# Shaping a minibinder against a RecX domain protein

A histidine, followed in the chain by a cysteine, a phenylalanine and a proline, marks the binding site on a RecX first three-helical domain-containing protein from a Bacillota bacterium. The site also takes in a neighbouring helix and the loop after it. The binder is a 74-residue minibinder with three helices.

Target sequence: MTAHSGLSNAVDEAVKLLSRKAYSEKNLADKLVTVGFDRTEVAECLHSLRNWHYINDREFAINRIKQLQTRLKSRAYTRLDLENLGLPKDLAGELLNTLYPEEQELRIAQQLLQKKANSQVNLRKMWAFLVRAGFSENTVHHCFPGIDPT

Starting binder: SREEFLREIDRMSDEELRERLEELDREGEELVFILEEEQGEMSPEETQRAFNRFLEIREQIGLIKRRLAERANQ

Backbone model:
Amino acid sequence: MTAHSGLSNAVDEAVKLLSRKAYSEKNLADKLVTVGFDRTEVAECLHSLRNWHYINDREFAINRIKQLQTRLKSRAYTRLDLENLGLPKDLAGELLNTLYPEEQELRIAQQLLQKKANSQVNLRKMWAFLVRAGFSENTVHHCFPGIDPT
Amino acid sequence: SREEFLREIDRMSDEELRERLEELDREGEELVFILEEEQGEMSPEETQRAFNRFLEIREQIGLIKRRLAERANQ
């Protein structure tokens, strides 16, 4: 039996990759190009996988947001991560508004501060830490009211 | 726990919630003073307890303010 066409081989490789971890459509496409499939084969492969529900950028992004929240990453960090994974900006924005509202970011910030605390506590250094980690001004101000960044 | 606190504030009137906010604000300010001015006289364990309570207060204030905002929108 002859080998499958380039499309069939691309689908087989994609299914193997997906069995090991989740991929955004862009990351899967980039991986298939790296393995050696041309862009036309990759595009047709992604179209088939999407229609067969093997890939779904919305579901991928939802799971990624939850994973990053477990790792106590800020909303801004999470937005950048999704953009680097190739998610459309409008989809990422919609999902962050739903799954990562201001209240959730406050909870994440408080958990991170509790984890960061040590034998000495410096409130201004913790303020700066949250700012460097990308937490919003509203979140940082709520955690440390009356602490001026200057 | 967070769940116990949420149940407690569900039973409180808006006036009681605002009084609780004032009490939490005062305790939080005392903890800031302690952490900024008296930490050198505290054990690491005392410091950790004070900071953990401070964080708890900030969470409780946020939960109460959210509940009051929700009631105002009904």
């Amino acid at each position: 039996m002859t080998a499958h066409s380039g499309l069939s081989n691309a689908v087989d490789e994609a299914v193997k990759l997906l069995s090991r971890k989740a991929y955004s459509e862009k990351n899967l496409a980039d991986k298939l190009v790296t393995v050696g499939f041309d862009r036309t084969e990759v595009a047709e492969c992604l179209h088939s996988l999407r229609n067969w529900h093997y890939i779904n950028d919305r579901e991928f992004a939802i799971n990624r947001i939850k994973q990053l929240q477990t790792r106590l990453k800020s909303r801004a960090y999470t937005r950048l991560d999704l953009e680097n994974l190739g998610l459309p900006k409008d989809l990422a924005g919609e999902l962050l508004n739903t799954l990562y509202p201001e209240e959730q970011e406050l909870r994440i910030a408080q958990q991170l501060l509790q984890k960061k605390a040590n034998s000495q506590v410096n409130l201004r250094k913790m303020w700066a830490f949250l700012v460097r980690a990308g937490f919003s001004e509203n979140t940082v101000h709520h955690c440390f009211p009356g602490i001026d960044p200057t | 726990s967070r769940e116990e606190f949420l149940r407690e504030i569900d039973r409180m009137s808006d006036e009681e919630l605002r009084e609780r906010l004032e009490e939490l604000d005062r305790e939080g300010e005392e903890l800031v003073f302690i952490l900024e001015e008296e930490q050198g006289e505290m054990s690491p364990e005392e410091t950790q307890r004070a900071f953990n309570r401070f964080l708890e207060i900030r969470e409780q204030i946020g939960l109460i303010k959210r509940r009051l905002a929700e009631r105002a929108n009904q």

Nothing here is measured: every structure and every effect on binding is a prediction. Each step mutates the best design so far, initially the starting binder, and is compared with it.

## Glycine 62 to phenylalanine

What happens when glycine 62, in the binder's third helix, becomes phenylalanine?

The modelled interaction gets much stronger. Glycine only grazes the target's His142, whereas the ring lies against Glu102, Glu103, Leu106 and His142. It probably fills space that glycine leaves empty, covering the leucine and the nonpolar stems of the glutamates. Phe62 is carried forward.

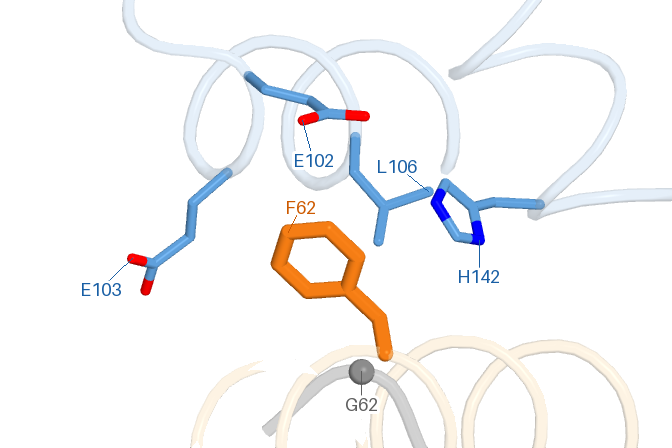
Glycine 62 to phenylalanine beside Glu102, Glu103, Leu106 and His142, with the old residue gray, the new one orange and the target blue. The close-ups each come from a single predicted structure, whose polar contacts are dashed; the discussion ignores those that don't recur across predictions.

## Glutamine 48 to glutamate

How does the binder respond to changing glutamine 48, in the third helix, to glutamate?

It underperforms in silico. Glutamine hydrogen-bonds to the backbone of the target's Asn118, while glutamate makes no lasting contact. A carboxylate cannot donate a hydrogen bond as an amide can and is costly to strip of water, which may explain the loss. Gln48 stays.

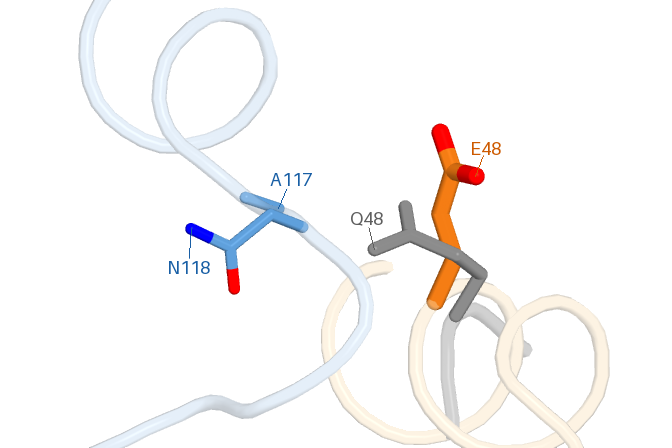
Glutamine 48 to glutamate, with the target's Ala117 and Asn118.

## Leucine 55 to phenylalanine

What follows from mutating leucine 55, midway along the third helix, to phenylalanine?

The variant is expected to be a far weaker binder. Leucine rests against the target's Leu113 and Gln114, and its backbone hydrogen-bonds to Gln110. With phenylalanine, the binder cannot be placed reliably. The rigid ring may be too bulky for this space, and Leu55 remains.

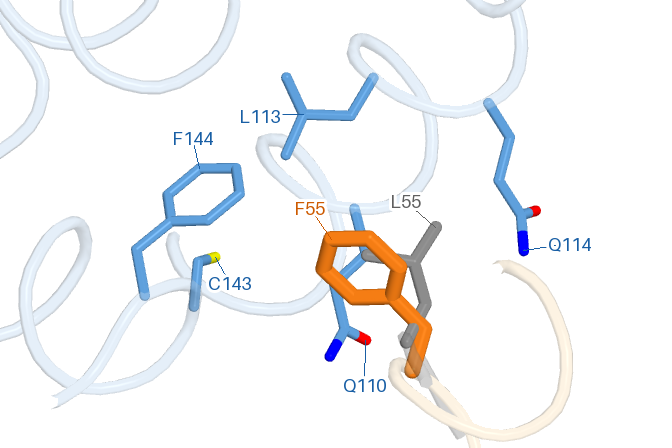
Leucine 55 to phenylalanine, with the target's Gln110, Leu113, Gln114, Cys143 and Phe144.

## Leucine 35 to methionine

What does changing leucine 35 to methionine do in the binder's second helix?

It weakens the modelled interaction. Both side chains lean on the target's Leu123, so the contacts do not explain the difference. The mutation is dropped.

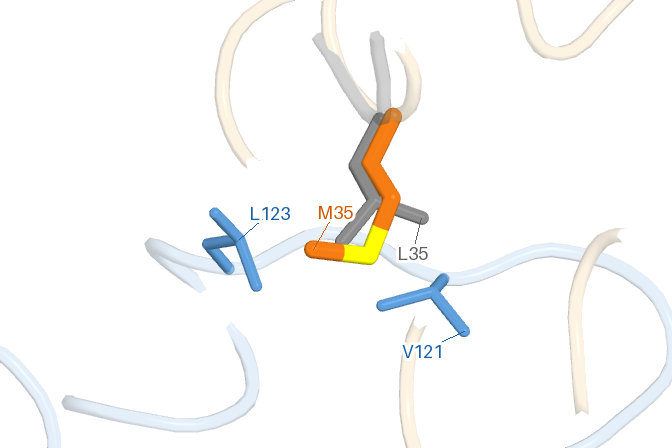
Leucine 35 to methionine, with the target's Val121 and Leu123.

## Phenylalanine 62 to isoleucine

How does phenylalanine 62 to isoleucine turn out?

This design underperforms by a wide margin in silico. Isoleucine still meets the target's Leu106 and His142 but loses Glu102 and Glu103. Being hydrophobic is apparently not enough, since a short, branched side chain covers less of the patch than a flat ring. Phe62 is kept.

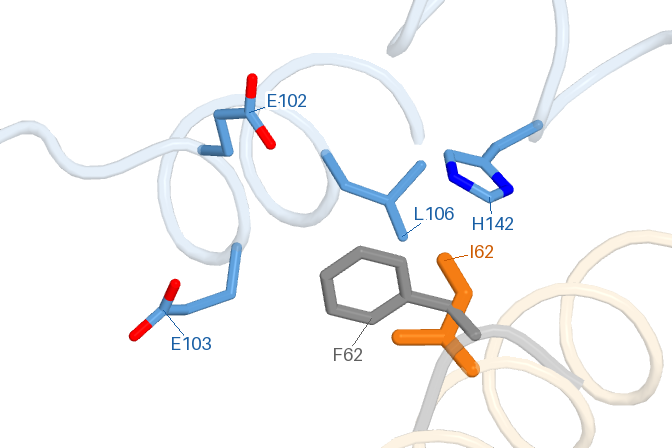
Phenylalanine 62 to isoleucine, with the target's Glu102, Glu103, Leu106 and His142.

## Arginine 66 to tyrosine

What comes of mutating arginine 66, late in the third helix, to tyrosine?

A weaker binder is expected. Arginine forms a salt bridge with the target's Glu103, while uncharged tyrosine finds no steady partner. Losing the charge pair is the likely cause, and Arg66 stays.

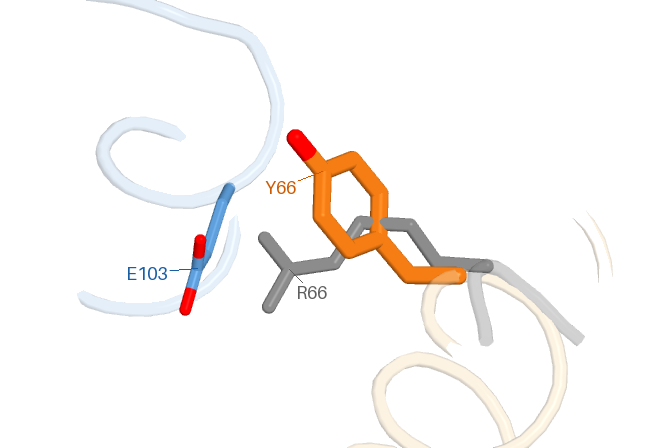
Arginine 66 to tyrosine, with the target's Glu103.

## Leucine 55 to asparagine

What is the effect of leucine 55 to asparagine?

The modelled interaction gets much weaker, and no dependable bound arrangement emerges. Asparagine is close to leucine in size but would put a polar amide against the target's Leu113. The position seems to need nonpolar character as well as a suitable size, so Leu55 is retained.

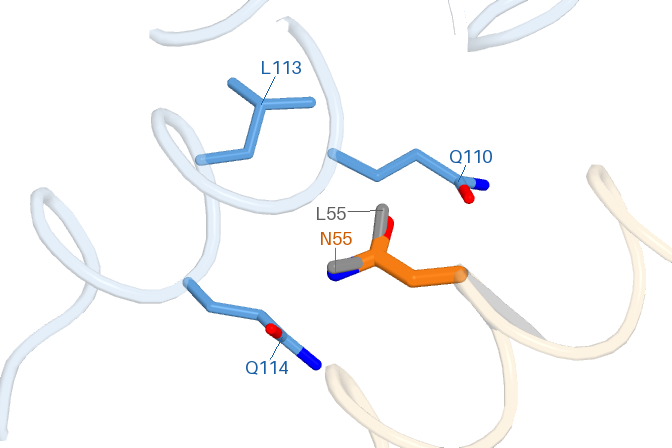
Leucine 55 to asparagine, laid onto the earlier design's pose, with the target's Gln110, Leu113 and Gln114.

## Phenylalanine 62 to methionine

How does the design fare with phenylalanine 62 changed to methionine?

It underperforms in silico, though less severely than with isoleucine. Methionine reaches the target's Glu103 and Leu106 but gives up Glu102 and His142. Each aliphatic replacement covers only part of the patch, suggesting that the ring's breadth matters. Phe62 stays.

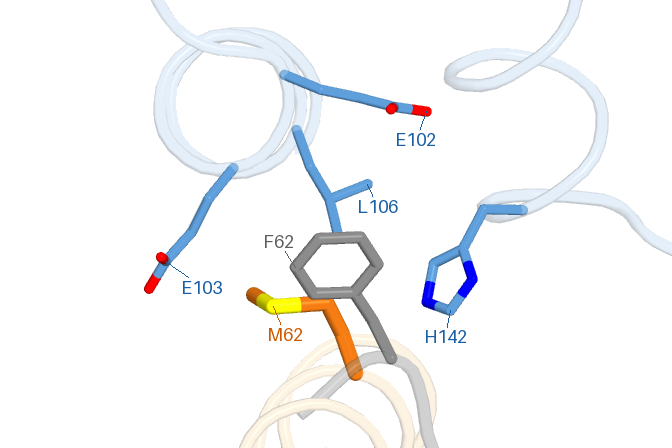
Phenylalanine 62 to methionine, with the target's Glu102, Glu103, Leu106 and His142.

## Leucine 55 to valine

Where does leucine 55 to valine leave the binder?

It is expected to bind more weakly. Valine sits against the target's Gln110, Leu113 and Gln114, but the backbone hydrogen bond to Gln110 is gone. Elsewhere, the binder's Arg2 gains contact with Arg107 and its Glu59 with Gln110, while Phe62 slips off Glu102.

A smaller nonpolar residue thus does less harm than a bulky or polar one, but it may shift how the helix sits. Leucine remains.

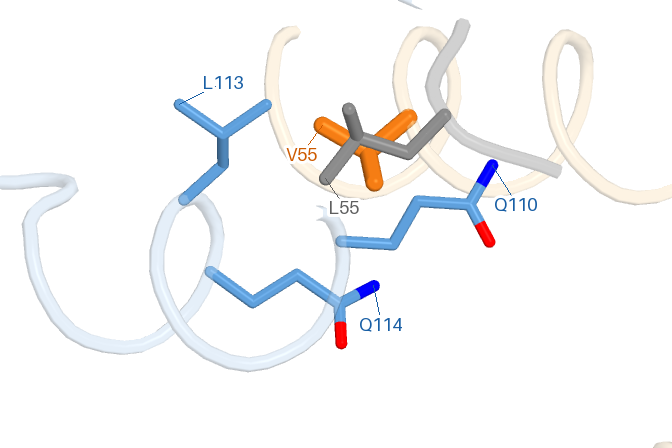
Leucine 55 to valine, with the target's Gln110, Leu113 and Gln114.

## Glutamine 48 to leucine

What happens on changing glutamine 48 to leucine?

The new design outperforms the best design so far in silico. It trades the hydrogen bond to the target's Asn118 backbone for packing against Ala117 and Asn118. Taken with the glutamate result, this suggests that the loop welcomes close, uncharged contact and does not require the hydrogen bond. Leu48 is carried forward.

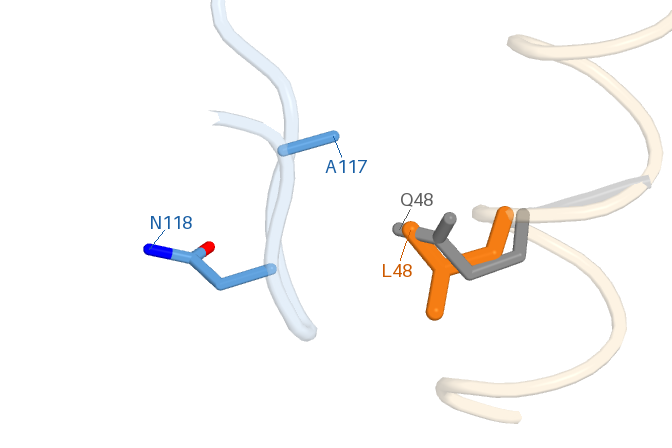
Glutamine 48 to leucine, with the target's Ala117 and Asn118.

## Leucine 6 to lysine and glutamate 59 to methionine

What do leucine 6 to lysine, in the first helix, and glutamate 59 to methionine, in the third, do together?

They strengthen the modelled interaction. Leu6 has no steady target contact, whereas lysine forms a salt bridge with Glu103. Glu59 only brushes the target's Leu106, Arg107 and Gln110, and methionine settles against them, plausibly because its flexible, nonpolar chain suits the leucine and the other side chains' stems.

The binder's Asn52 also gains a hydrogen bond to Gln114, and its Glu3 comes near the like-charged Glu103. This step cannot divide the credit between the mutations, and both are carried forward.

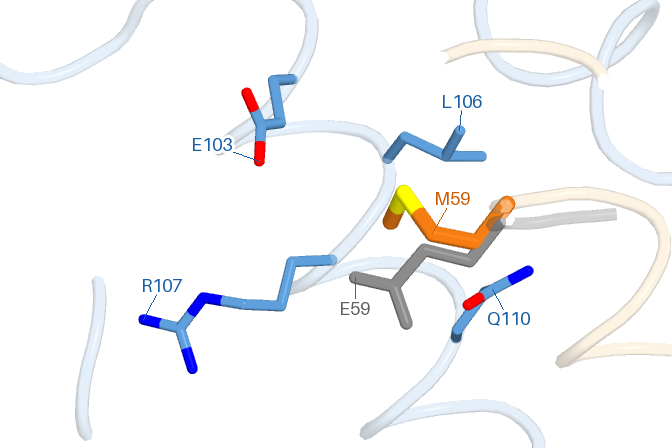
Glutamate 59 to methionine, with the target's Glu103, Leu106, Arg107 and Gln110.

## Arginine 2 to alanine

What results from arginine 2 to alanine, at the start of the first helix?

The modelled interaction is about the same. Arginine forms a salt bridge with the target's Glu103 but also lies near the positive Arg107, and alanine engages neither. Attraction and repulsion may roughly cancel. Arg2 is left in place.

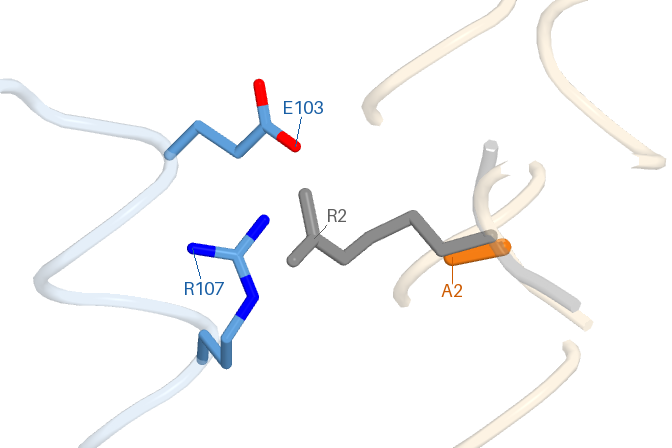
Arginine 2 to alanine, with the target's Glu103 and Arg107.

## Arginine 58 to glutamate and methionine 59 to aspartate

How do arginine 58 to glutamate and methionine 59 to aspartate affect the third helix's interface?

The expected result is a far weaker binder, with no trustworthy placement on the target. Arg58 hydrogen-bonds to the backbone of the target's His142 and lies against Cys143 and Pro145, while Met59 covers Leu106, Arg107 and Gln110. Shorter, acidic side chains probably cannot replace these contacts. Either mutation or both could be responsible, and neither is kept.

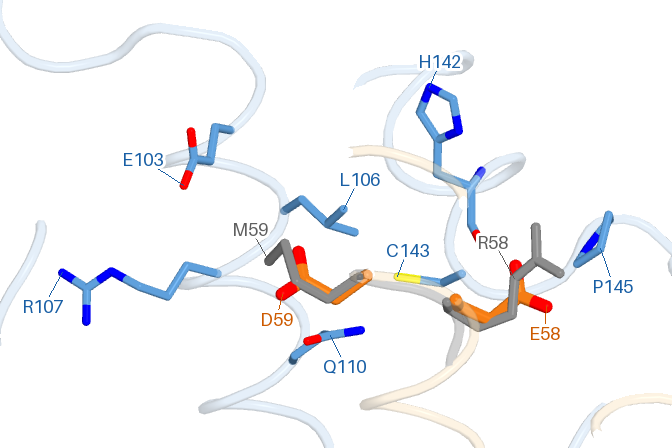
Arginine 58 to glutamate and methionine 59 to aspartate, laid onto the earlier design's pose, with the target's Glu103, Leu106, Arg107, Gln110, His142, Cys143 and Pro145.

## Lysine 6 to aspartate

What does lysine 6 to aspartate do?

It performs about equally in silico. The salt bridge to the target's Glu103 disappears, and aspartate makes no lasting contact. The binder's Glu3 also leaves Glu103, perhaps offsetting the loss. Lysine appears dispensable, which points to Met59 as the likelier source of the earlier joint gain. Lys6 stays.

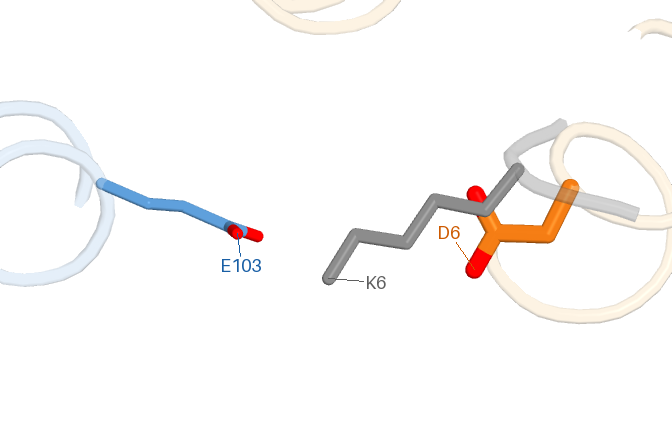
Lysine 6 to aspartate, with the target's Glu103.

## Leucine 35 to lysine and phenylalanine 62 to alanine

What comes of pairing leucine 35 to lysine with phenylalanine 62 to alanine?

The modelled interaction gets much weaker, and the binder's position becomes uncertain. Leu35 only skims the target's Val121 and Leu123, but lysine would bring a charge near those nonpolar residues. Alanine removes the ring that spans Glu102, Glu103, Leu106 and His142. Earlier steps make the lost ring a likely cause, though lysine may contribute. Both mutations are dropped.

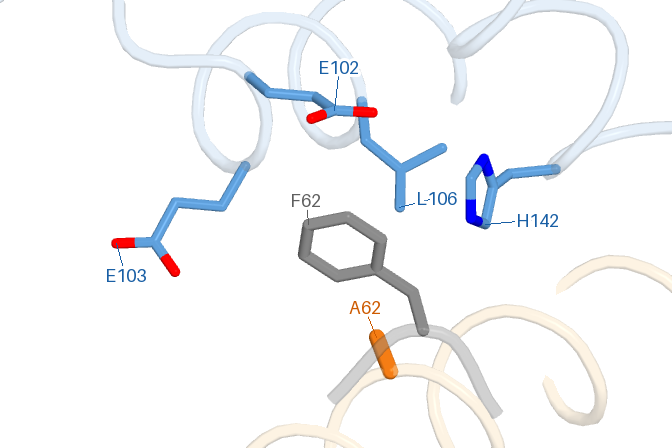
Phenylalanine 62 to alanine, with the target's Glu102, Glu103, Leu106 and His142.

## Asparagine 52 to leucine

How does asparagine 52 to leucine, in the third helix, compare?

Expected binding is essentially unchanged. A hydrogen bond to the target's Gln114 gives way to packing on the same residue, while the binder's Leu48 loses touch with Ala117 and Asn118. The gains and losses may balance. Asn52 stays.

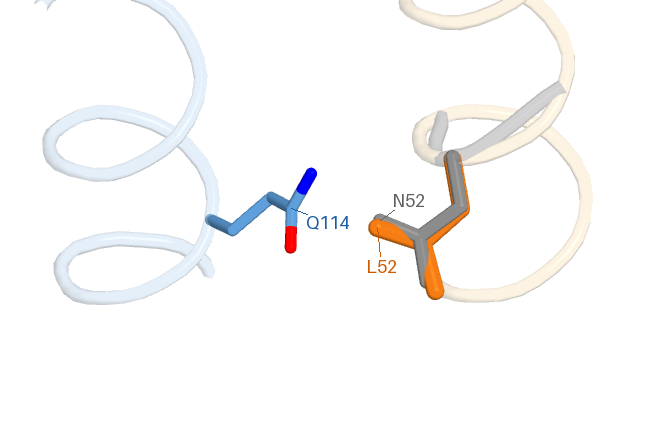
Asparagine 52 to leucine, with the target's Gln114.

## The final design and the target's preferences

The best design overall carries leucine 6 to lysine, glutamine 48 to leucine, glutamate 59 to methionine and glycine 62 to phenylalanine. It far outperforms the starting binder in silico, and its interface is predicted with confidence.

Final binder: SREEFKREIDRMSDEELRERLEELDREGEELVFILEEEQGEMSPEETLRAFNRFLEIRMQIFLIKRRLAERANQ

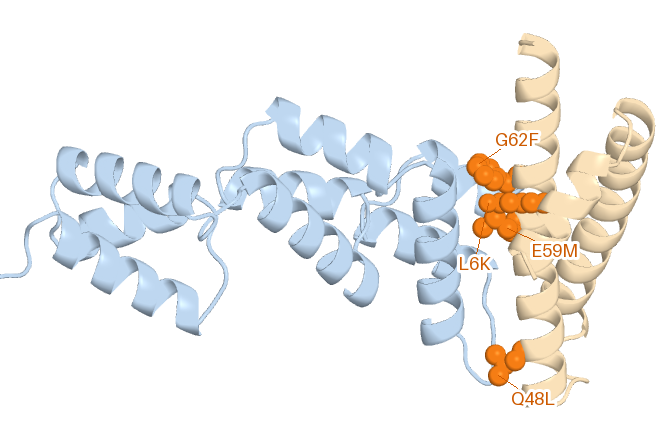
The whole final complex, with the target pale blue, the binder pale orange and the side chains that differ from the start as orange spheres.

What does this target want from a binder?

The predictions favor a largely nonpolar face on the binder's third helix. Position 62 does best with a broad aromatic ring spanning the target's Glu102, Glu103, Leu106 and His142. Position 55 prefers leucine against Leu113, and position 48 prefers leucine by Ala117 and Asn118. Methionine probably suits position 59, over Leu106. The binder's Phe51 and Phe54 also pack into the interface, but their importance is untested.

Among the other positions, the predictions favor arginine at 66 to pair with the target's Glu103, and leucine over methionine at 35. Arg58, beside His142, looks worth keeping, although it is never changed alone. Positions 2, 6 and 52 tolerate the replacements tried, so a salt bridge or hydrogen bond does not always add predicted strength.

The predictions argue against small or aliphatic residues at 62, bulkier, shorter or polar ones at 55, glutamate at 48, and an acidic pair at 58 and 59.